Scientist: The target is a DUF4177 domain-containing protein from Roseovarius. Its site combines a stretch of beta sheet with a neighbouring helix, and the binder is a helical miniprotein of 86 residues.

Target sequence: MPLYEYKVLPAPTRGRKAPGVKTPEARFALGVEDLLNDMGRAGWEYLRTDILPSEERQGLTSTHTVYRSVAVFRREVVIPGTTQTTATDTAPDTAPLTPRSPDVIETD

Starting binder: SRRAERERHIRRARDIILRLRAEGRSLREILQALADEFAGLPEVHRKLERFMREFAGVPDDIPGRDLLLGYVFQKLQALFSRIYAQ

Here is the predicted structure of the unmutated complex.
């Protein structure tokens, strides 16, 4: 059974502006795509969004329940000590000779 | 009370989203269920109609569709809080 590590982020609440994309909802969809692709490039698989209760301060003396939407990601942990050719300098895939990405790739 | 009503609406919206998602209902079906539930709150209903229009073209199989539902919920929670601010 593989080991997983998890990352939990606040679900996005803002979209991305782009030419020809004018509504907040369409901008939000672009922002979701960006998040998923950014996390995927770092090896994180999107699992689910949860809506979780959080006890938060309301003013100086009281608290109340606020529900927070969170994005849950996971990534497989590679167990150290496993001997494989891909883990040595004999692996063919050291550094890419050329990037495949188009000019529109955001920061790494 | 107004606070109790606000909390009831927020919990109801959360319950609808989570339950229908667990049943495998589509984004469109969930948004429609929310719109039907809150038809008596015009500002909320109008917001949901806007979501339905803007997300009408989203395929059911898009990865991260649930992030759109999380966004919808956060907007509804903020809206309920504003409507019932007292």
């Amino acid at each position: 059974m593989p080991l997983y590590e998890y990352k939990v982020l606040p679900a996005p609440t803002r979209g991305r502006k782009a030419p020809g994309v004018k509504t907040p909802e369409a901008r939000f969809a672009l922002g979701v795509e960006d998040l998923l692709n950014d996390m995927g490039r770092a090896g994180w698989e999107y699992l689910r969004t949860d809506i979780l209760p959080s006890e938060e301060r309301q003013g100086l003396t009281s608290t109340h329940t606020v529900y927070r939407s969170v994005a849950v990601f996971r990534r497989e942990v590679v167990i150290p000590g496993t001997t494989q050719t891909t883990a040595t300098d004999t692996a063919p895939d050291t550094a890419p000779l050329t990037p495949r990405s188009p000019d529109v790739i955001e920061t790494d | 009370s107004r606070r109790a009503e606000r909390e009831r609406h927020i919990r109801r919206a959360r319950d609808i989203i989570l339950r229908l998602r667990a049943e495998g209902r589509s984004l469109r079906e969930i948004l429609q269920a929310l719109a039907d539930e809150f038809a008596g709150l015009p500002e909320v209903h109008r917001k949901l109609e806007r979501f339905m229009r803007e997300f009408a073209g989203v395929p059911d199989d898009i990865p991260g569709r649930d992030l759109l539902l999380g966004y919808v919920f956060q907007k509804l929670q903020a809206l309920f809080s504003r409507i019932y601010a007292q």

How do the two meet at the outset?

Colleague: The structures and binding outcomes here are all predictions, with no affinity measurements behind them. The binder's fourth helix lies across the site, with L67, L68 and Y71 against a mostly hydrophobic patch that includes target F28, V32, L36 and Y46. Further along, binder F73, Q74 and Q77 meet the strands around target I51, Y67 and S69. The first helix also rests on those strands, and the third lies beside target E25.

Scientist: What does R21Y do in the binder's first helix?

Colleague: The variant is predicted to bind far worse. Binder R21 hydrogen-bonds to the backbone of target T49, although it sits near the like charge of target R48. Tyrosine removes that charge, but the binder can no longer be placed reliably. Perhaps a rigid ring cannot reproduce the flexible arginine's bond.

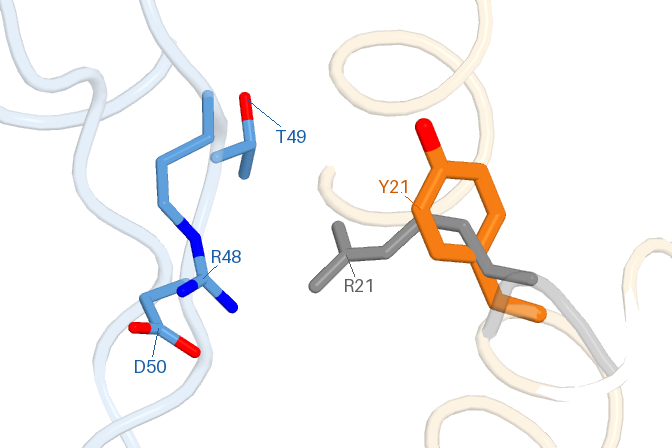
Binder change R21Y beside target R48, T49 and D50, with the old side chain gray, the new one orange and target residues blue. These views use one predicted model apiece and draw its polar contacts as dashes; the discussion ignores those that don't recur across predictions.

Scientist: What about L67F with Q74H, both in the fourth helix?

Colleague: The modelled interface deteriorates sharply. Binder L67 ordinarily nestles against target V32, L36, Y46 and A71, while binder Q74 hydrogen-bonds to target S69 and the backbone of target Y67. The variant has no dependable bound arrangement, so neither change can be singled out.

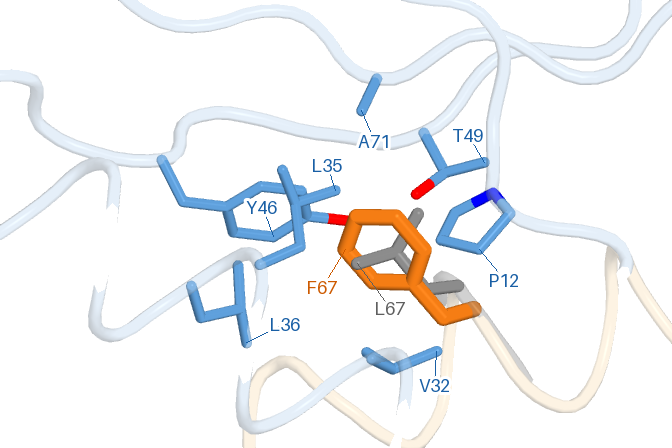
Binder change L67F among target P12, V32, L35, L36, Y46, T49 and A71.

Scientist: And F73Y alone, on the same helix?

Colleague: That is expected to reduce affinity greatly, so the starting design stays. Binder F73 lies against target I51 and Y67, and with tyrosine the binder's placement becomes uncertain. The only addition is a hydroxyl, which may be costly to bury there without a hydrogen-bond partner.

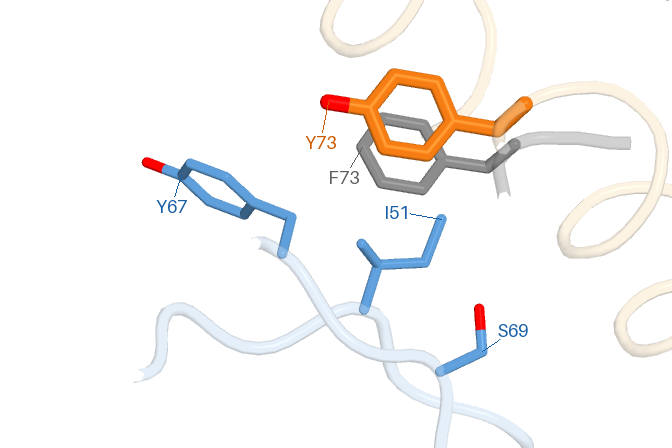
Binder change F73Y with target I51, Y67 and S69.

Scientist: How does P59M, in a loop, fare with G70A in the fourth helix?

Colleague: The modelled interface improves, and both changes carry forward. Neither proline nor methionine at binder position 59 keeps a steady hold on the target. Binder G70 has a backbone hydrogen bond to target S69, whereas A70 only grazes target A11, T49 and S69, and binder Q74 loses its contacts with S69. Those losses don't explain a gain. Alanine may stabilize the helix, as it generally does relative to glycine.

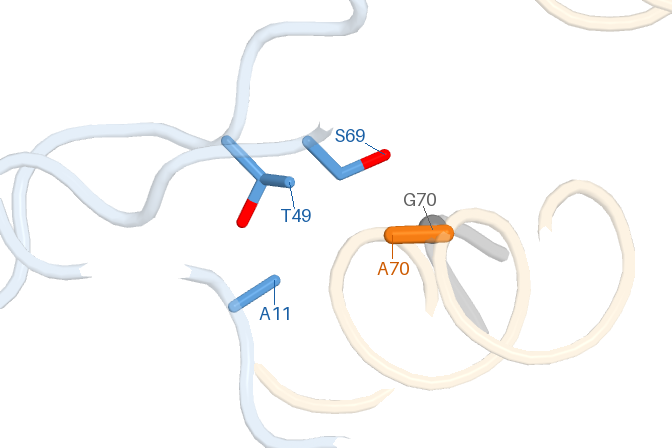
Binder change G70A near target A11, T49 and S69.

Scientist: Suppose that design takes R14H in the first helix, together with L67F.

Colleague: It is predicted to bind better and becomes the best design so far. Binder H14 does what arginine did, bonding to the backbone of target I51 and resting against target I51 and Y67. Binder F67 keeps leucine's contacts with target V32, L36 and Y46 and extends to A11, P12, F28, L35 and A71. Elsewhere, binder R21 gains a salt bridge to target D50 and binder A70 a backbone bond to target S69, while the third helix loses some contacts. Fuller hydrophobic packing is a plausible cause, though the changes come as a pair. The earlier setback with L67F may therefore reflect Q74H or the different background.

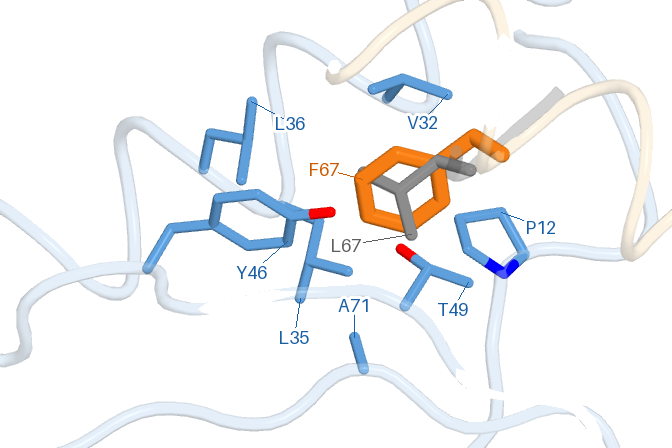
Binder change L67F, shown with target residues including P12, V32, L35, L36 and Y46.

Scientist: What happens with F67M and A70G?

Colleague: Predicted binding is far worse. Binder M67 still reaches target P12, V32, L35, L36 and Y46, but misses A11, F28 and A71. Binder G70 loses the backbone bond to target S69, and the whole binder shifts, taking its Y71 off target T13. A flexible chain replacing the ring and a looser helix could both contribute.

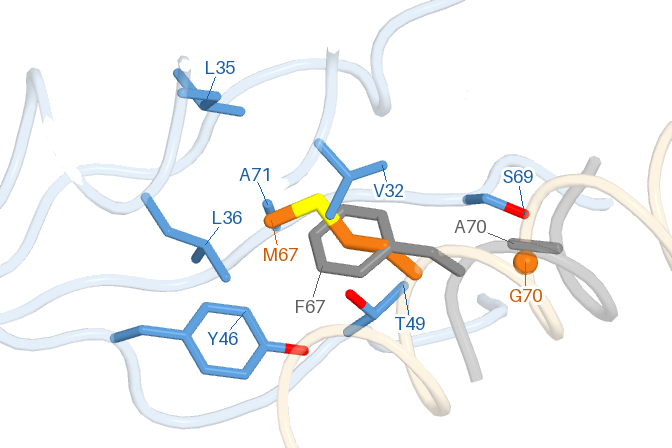
Binder changes F67M and A70G with target V32, L35, L36, Y46, T49, S69 and A71.

Scientist: And E54M, in the third helix?

Colleague: This change is expected to enhance affinity, and it is kept. Binder E54 only brushes target E25, while M54 settles against target P24. Methionine offers a nonpolar surface to the proline ring, and removing a negative charge near a glutamate may help too.

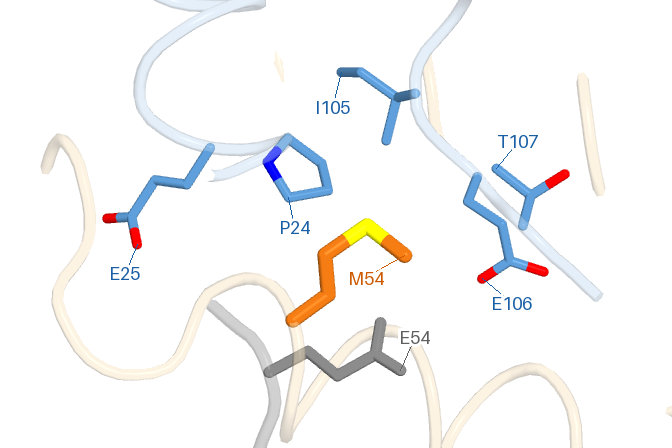
Binder change E54M with target P24, E25, I105, E106 and T107.

Scientist: Staying on that helix, what do K47L and M54W give?

Colleague: The variant is predicted to bind worse. Binder position 47 has no lasting target contact with either residue. Binder W54 gives up the packing against target P24 and merely skims E25. The bulky ring probably fits less readily than methionine, although an effect of K47L within the binder remains possible.

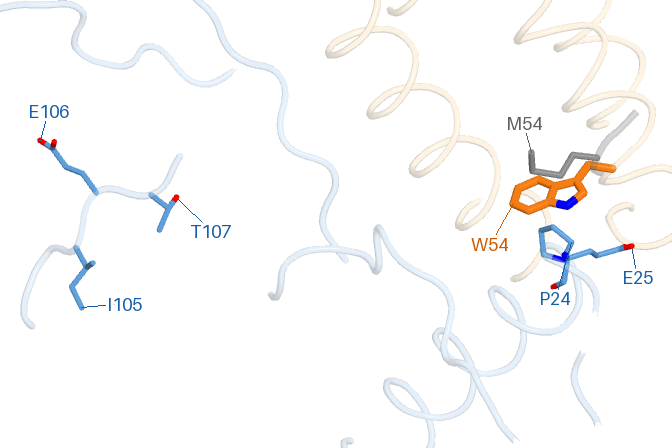
Binder change M54W near target P24, E25, I105, E106 and T107.

Scientist: How about the neighbouring changes D66N and F67V?

Colleague: The modelled interface deteriorates badly, leaving no trustworthy placement. Binder D66 makes only glancing contact with target Y46 and T49, whereas binder F67 spans the hydrophobic patch. Valine is much shorter and less suited to a helix, so I suspect it more, but the pair doesn't separate the two effects.

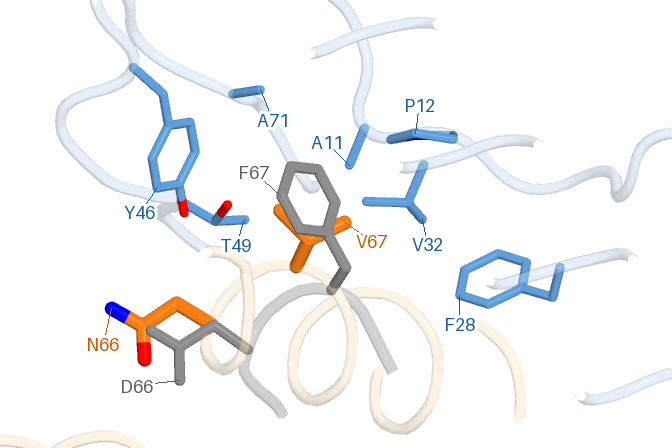
Binder changes F67V and D66N with target A11, P12, F28, V32, Y46, T49 and A71.

Scientist: What of H14Y with D66A?

Colleague: Affinity is expected to fall steeply. Yet binder Y14 keeps histidine's backbone bond to target I51 and its packing with target I51 and Y67. Binder A66, like the aspartate, hardly meets target Y46 and T49. The contacts leave this result unexplained.

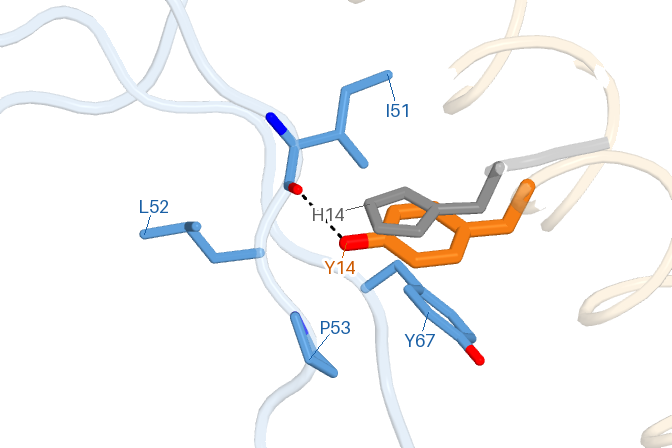
Binder change H14Y beside target I51, L52, P53 and Y67.

Scientist: And A56R in the loop, with Q77V in the fourth helix?

Colleague: That variant is predicted to bind much worse. Binder Q77 both leans on target Y67 and hydrogen-bonds to its backbone, and valine does neither. Binder R56 loses alanine's faint contact with target E25, while binder A70 loses its bond to target S69 and binder Q74 its packing there. An exposed strand backbone suits an amide partner, so losing the glutamine is the likelier cause.

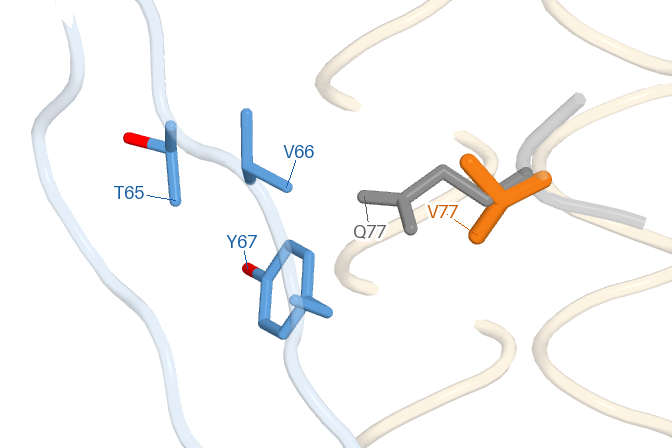
Binder change Q77V alongside target T65, V66 and Y67.

Scientist: What follows from V58S in the loop and G64M early in the fourth helix?

Colleague: The modelled interface improves, making this the best design so far. Binder S58 loses valine's backbone hydrogen bond to target E25. But where binder G64 had no steady contact, M64 lies against target F28, A29 and V32. Binder F67 also picks up target A11 again, and binder R21 no longer sits close to target R48. Covering more of the target helix's nonpolar face seems the best explanation, though G64M isn't tested alone.

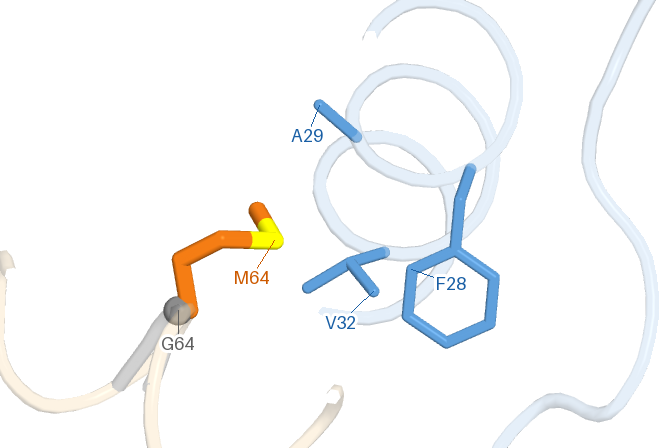
Binder change G64M with target F28, A29 and V32.

Scientist: What if both F67I and L68I go in?

Colleague: They are expected to reduce affinity. Binder I68 touches target F28 just as leucine does. Binder I67 retains target P12, F28, V32 and Y46 but loses A11, L35, L36 and A71. This suggests that the patch needs reach and shape as well as hydrophobicity.

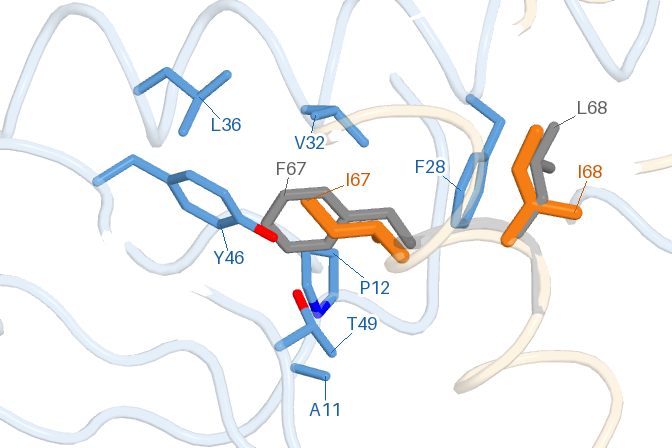
Binder changes F67I and L68I among target A11, P12, F28, V32, L36, Y46 and T49.

Scientist: Further along that helix, how do L69F and Q77I do?

Colleague: Binding is predicted to be far worse. Binder position 69 scarcely reaches target I51 with either side chain. Binder I77 still rests on target Y67 but cannot hydrogen-bond to its backbone. As with valine, the missing amide may matter, though again a second change clouds the comparison.

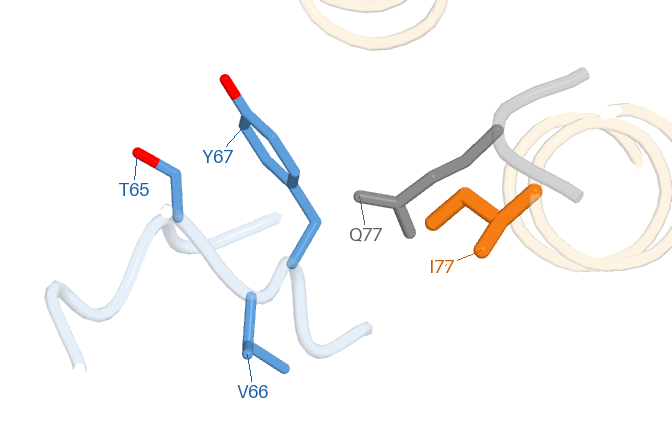
Binder change Q77I alongside target T65, V66 and Y67.

Scientist: And Y71I by itself?

Colleague: The modelled interface deteriorates greatly. Binder I71 meets target T13 and F28, as the tyrosine does, while nearby binder F67 loses target A11. That small difference hardly accounts for the outcome. The broad aromatic ring may fill the space better and support its neighbour a helical turn away.

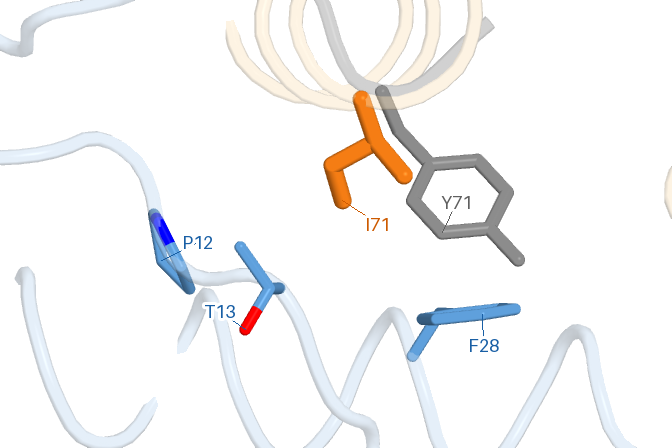
Binder change Y71I with target P12, T13 and F28.

Scientist: Back in the first helix, what does R11K do?

Colleague: Predicted binding is essentially unchanged, and R11 stays. Both side chains are long and positive, and both only graze target Y67, so little seems to depend on the choice between them.

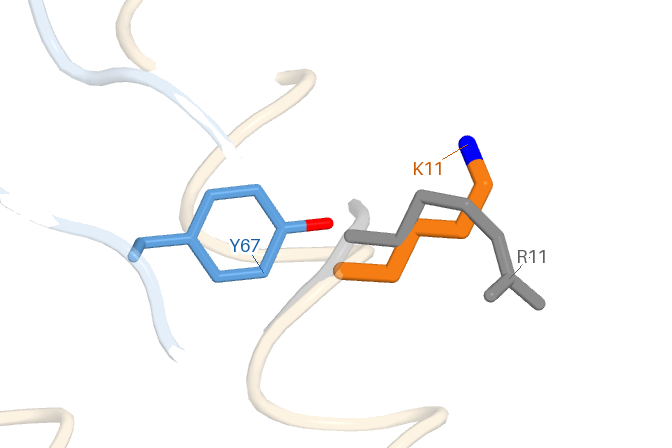
Binder change R11K beside target Y67.

Scientist: What about F67L alone, restoring the starting residue?

Colleague: It is expected to reduce affinity sharply. Binder F67 contacts target A11, P12, F28, V32, L35, L36, Y46 and A71, while leucine manages only target V32 and T49. Binder P63 gains contact with target L36, but binder R21 loses its salt bridge to target D50, and binder A70 its bond to target S69. This isolates the value of phenylalanine, which appears to fill the patch and help seat the polar contacts around it.

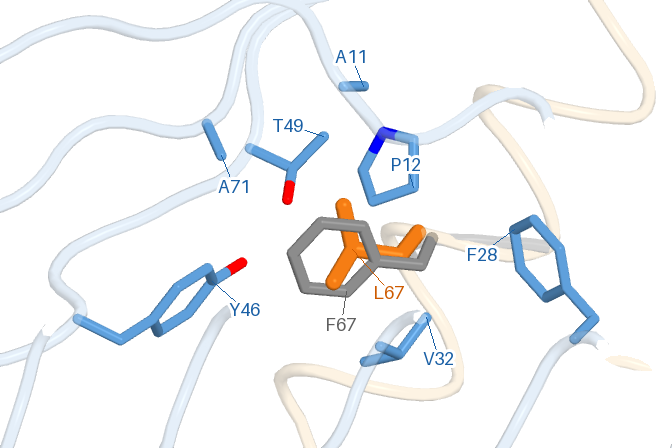
Binder change F67L among target A11, P12, F28, V32, Y46, T49 and A71.

Scientist: And R3Q in the first helix, with S58N in the loop?

Colleague: The modelled interface holds about level, and neither change is kept. Binder R3 hydrogen-bonds to target Q58 and the backbone of target T63, whereas Q3 just brushes target Q58 and H64. Binder N58 loses serine's light contact with target E25. Such peripheral bonds may add little because water competes for them.

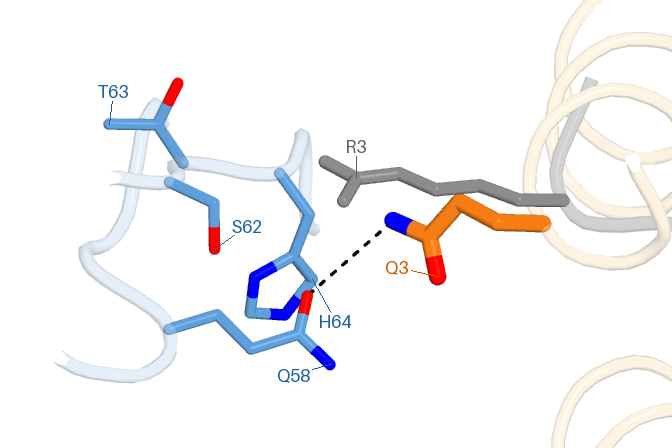
Binder change R3Q near target Q58, S62, T63 and H64.

Scientist: Which design comes out best overall?

Colleague: The one carrying R14H, E54M, V58S, P59M, G64M, L67F and G70A. It is predicted to bind far better than the start, with a confidently modelled interface.

Its sequence is: SRRAERERHIRRAHDIILRLRAEGRSLREILQALADEFAGLPEVHRKLERFMRMFAGSMDDIPMRDFLLAYVFQKLQALFSRIYAQ

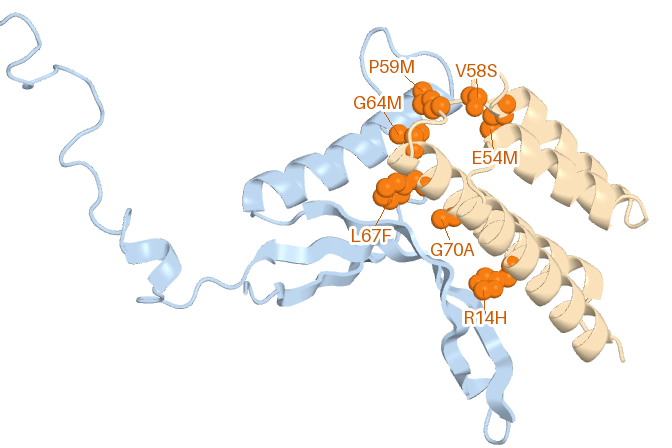
The whole final complex, with the target pale blue, the binder pale orange and side chains that differ from the start as orange spheres.

Scientist: So what does this target want from a binder?

Colleague: The predictions favor thorough coverage of the hydrophobic patch around target F28, V32 and Y46. That means phenylalanine at binder position 67, with tyrosine beside it at 71. They also favor methionine at binder position 54, against target P24. Binder M64, on the target helix, and A70 look useful too, though each arrives with another change.

Along the strands, they favor binder F73 against target I51 and Y67, flanked by side chains that hydrogen-bond to the target's backbone: binder H14, R21, Q74 and Q77. Among those polar residues, only R21 is tested alone. Binder positions 3, 11 and 58 appear more tolerant.

In the binder, the predictions argue against aliphatic replacements at 67 or 71 and against tyrosine at 21 or 73. Less directly, they disfavor tryptophan at 54 and nonpolar residues that give up the backbone bond at 77.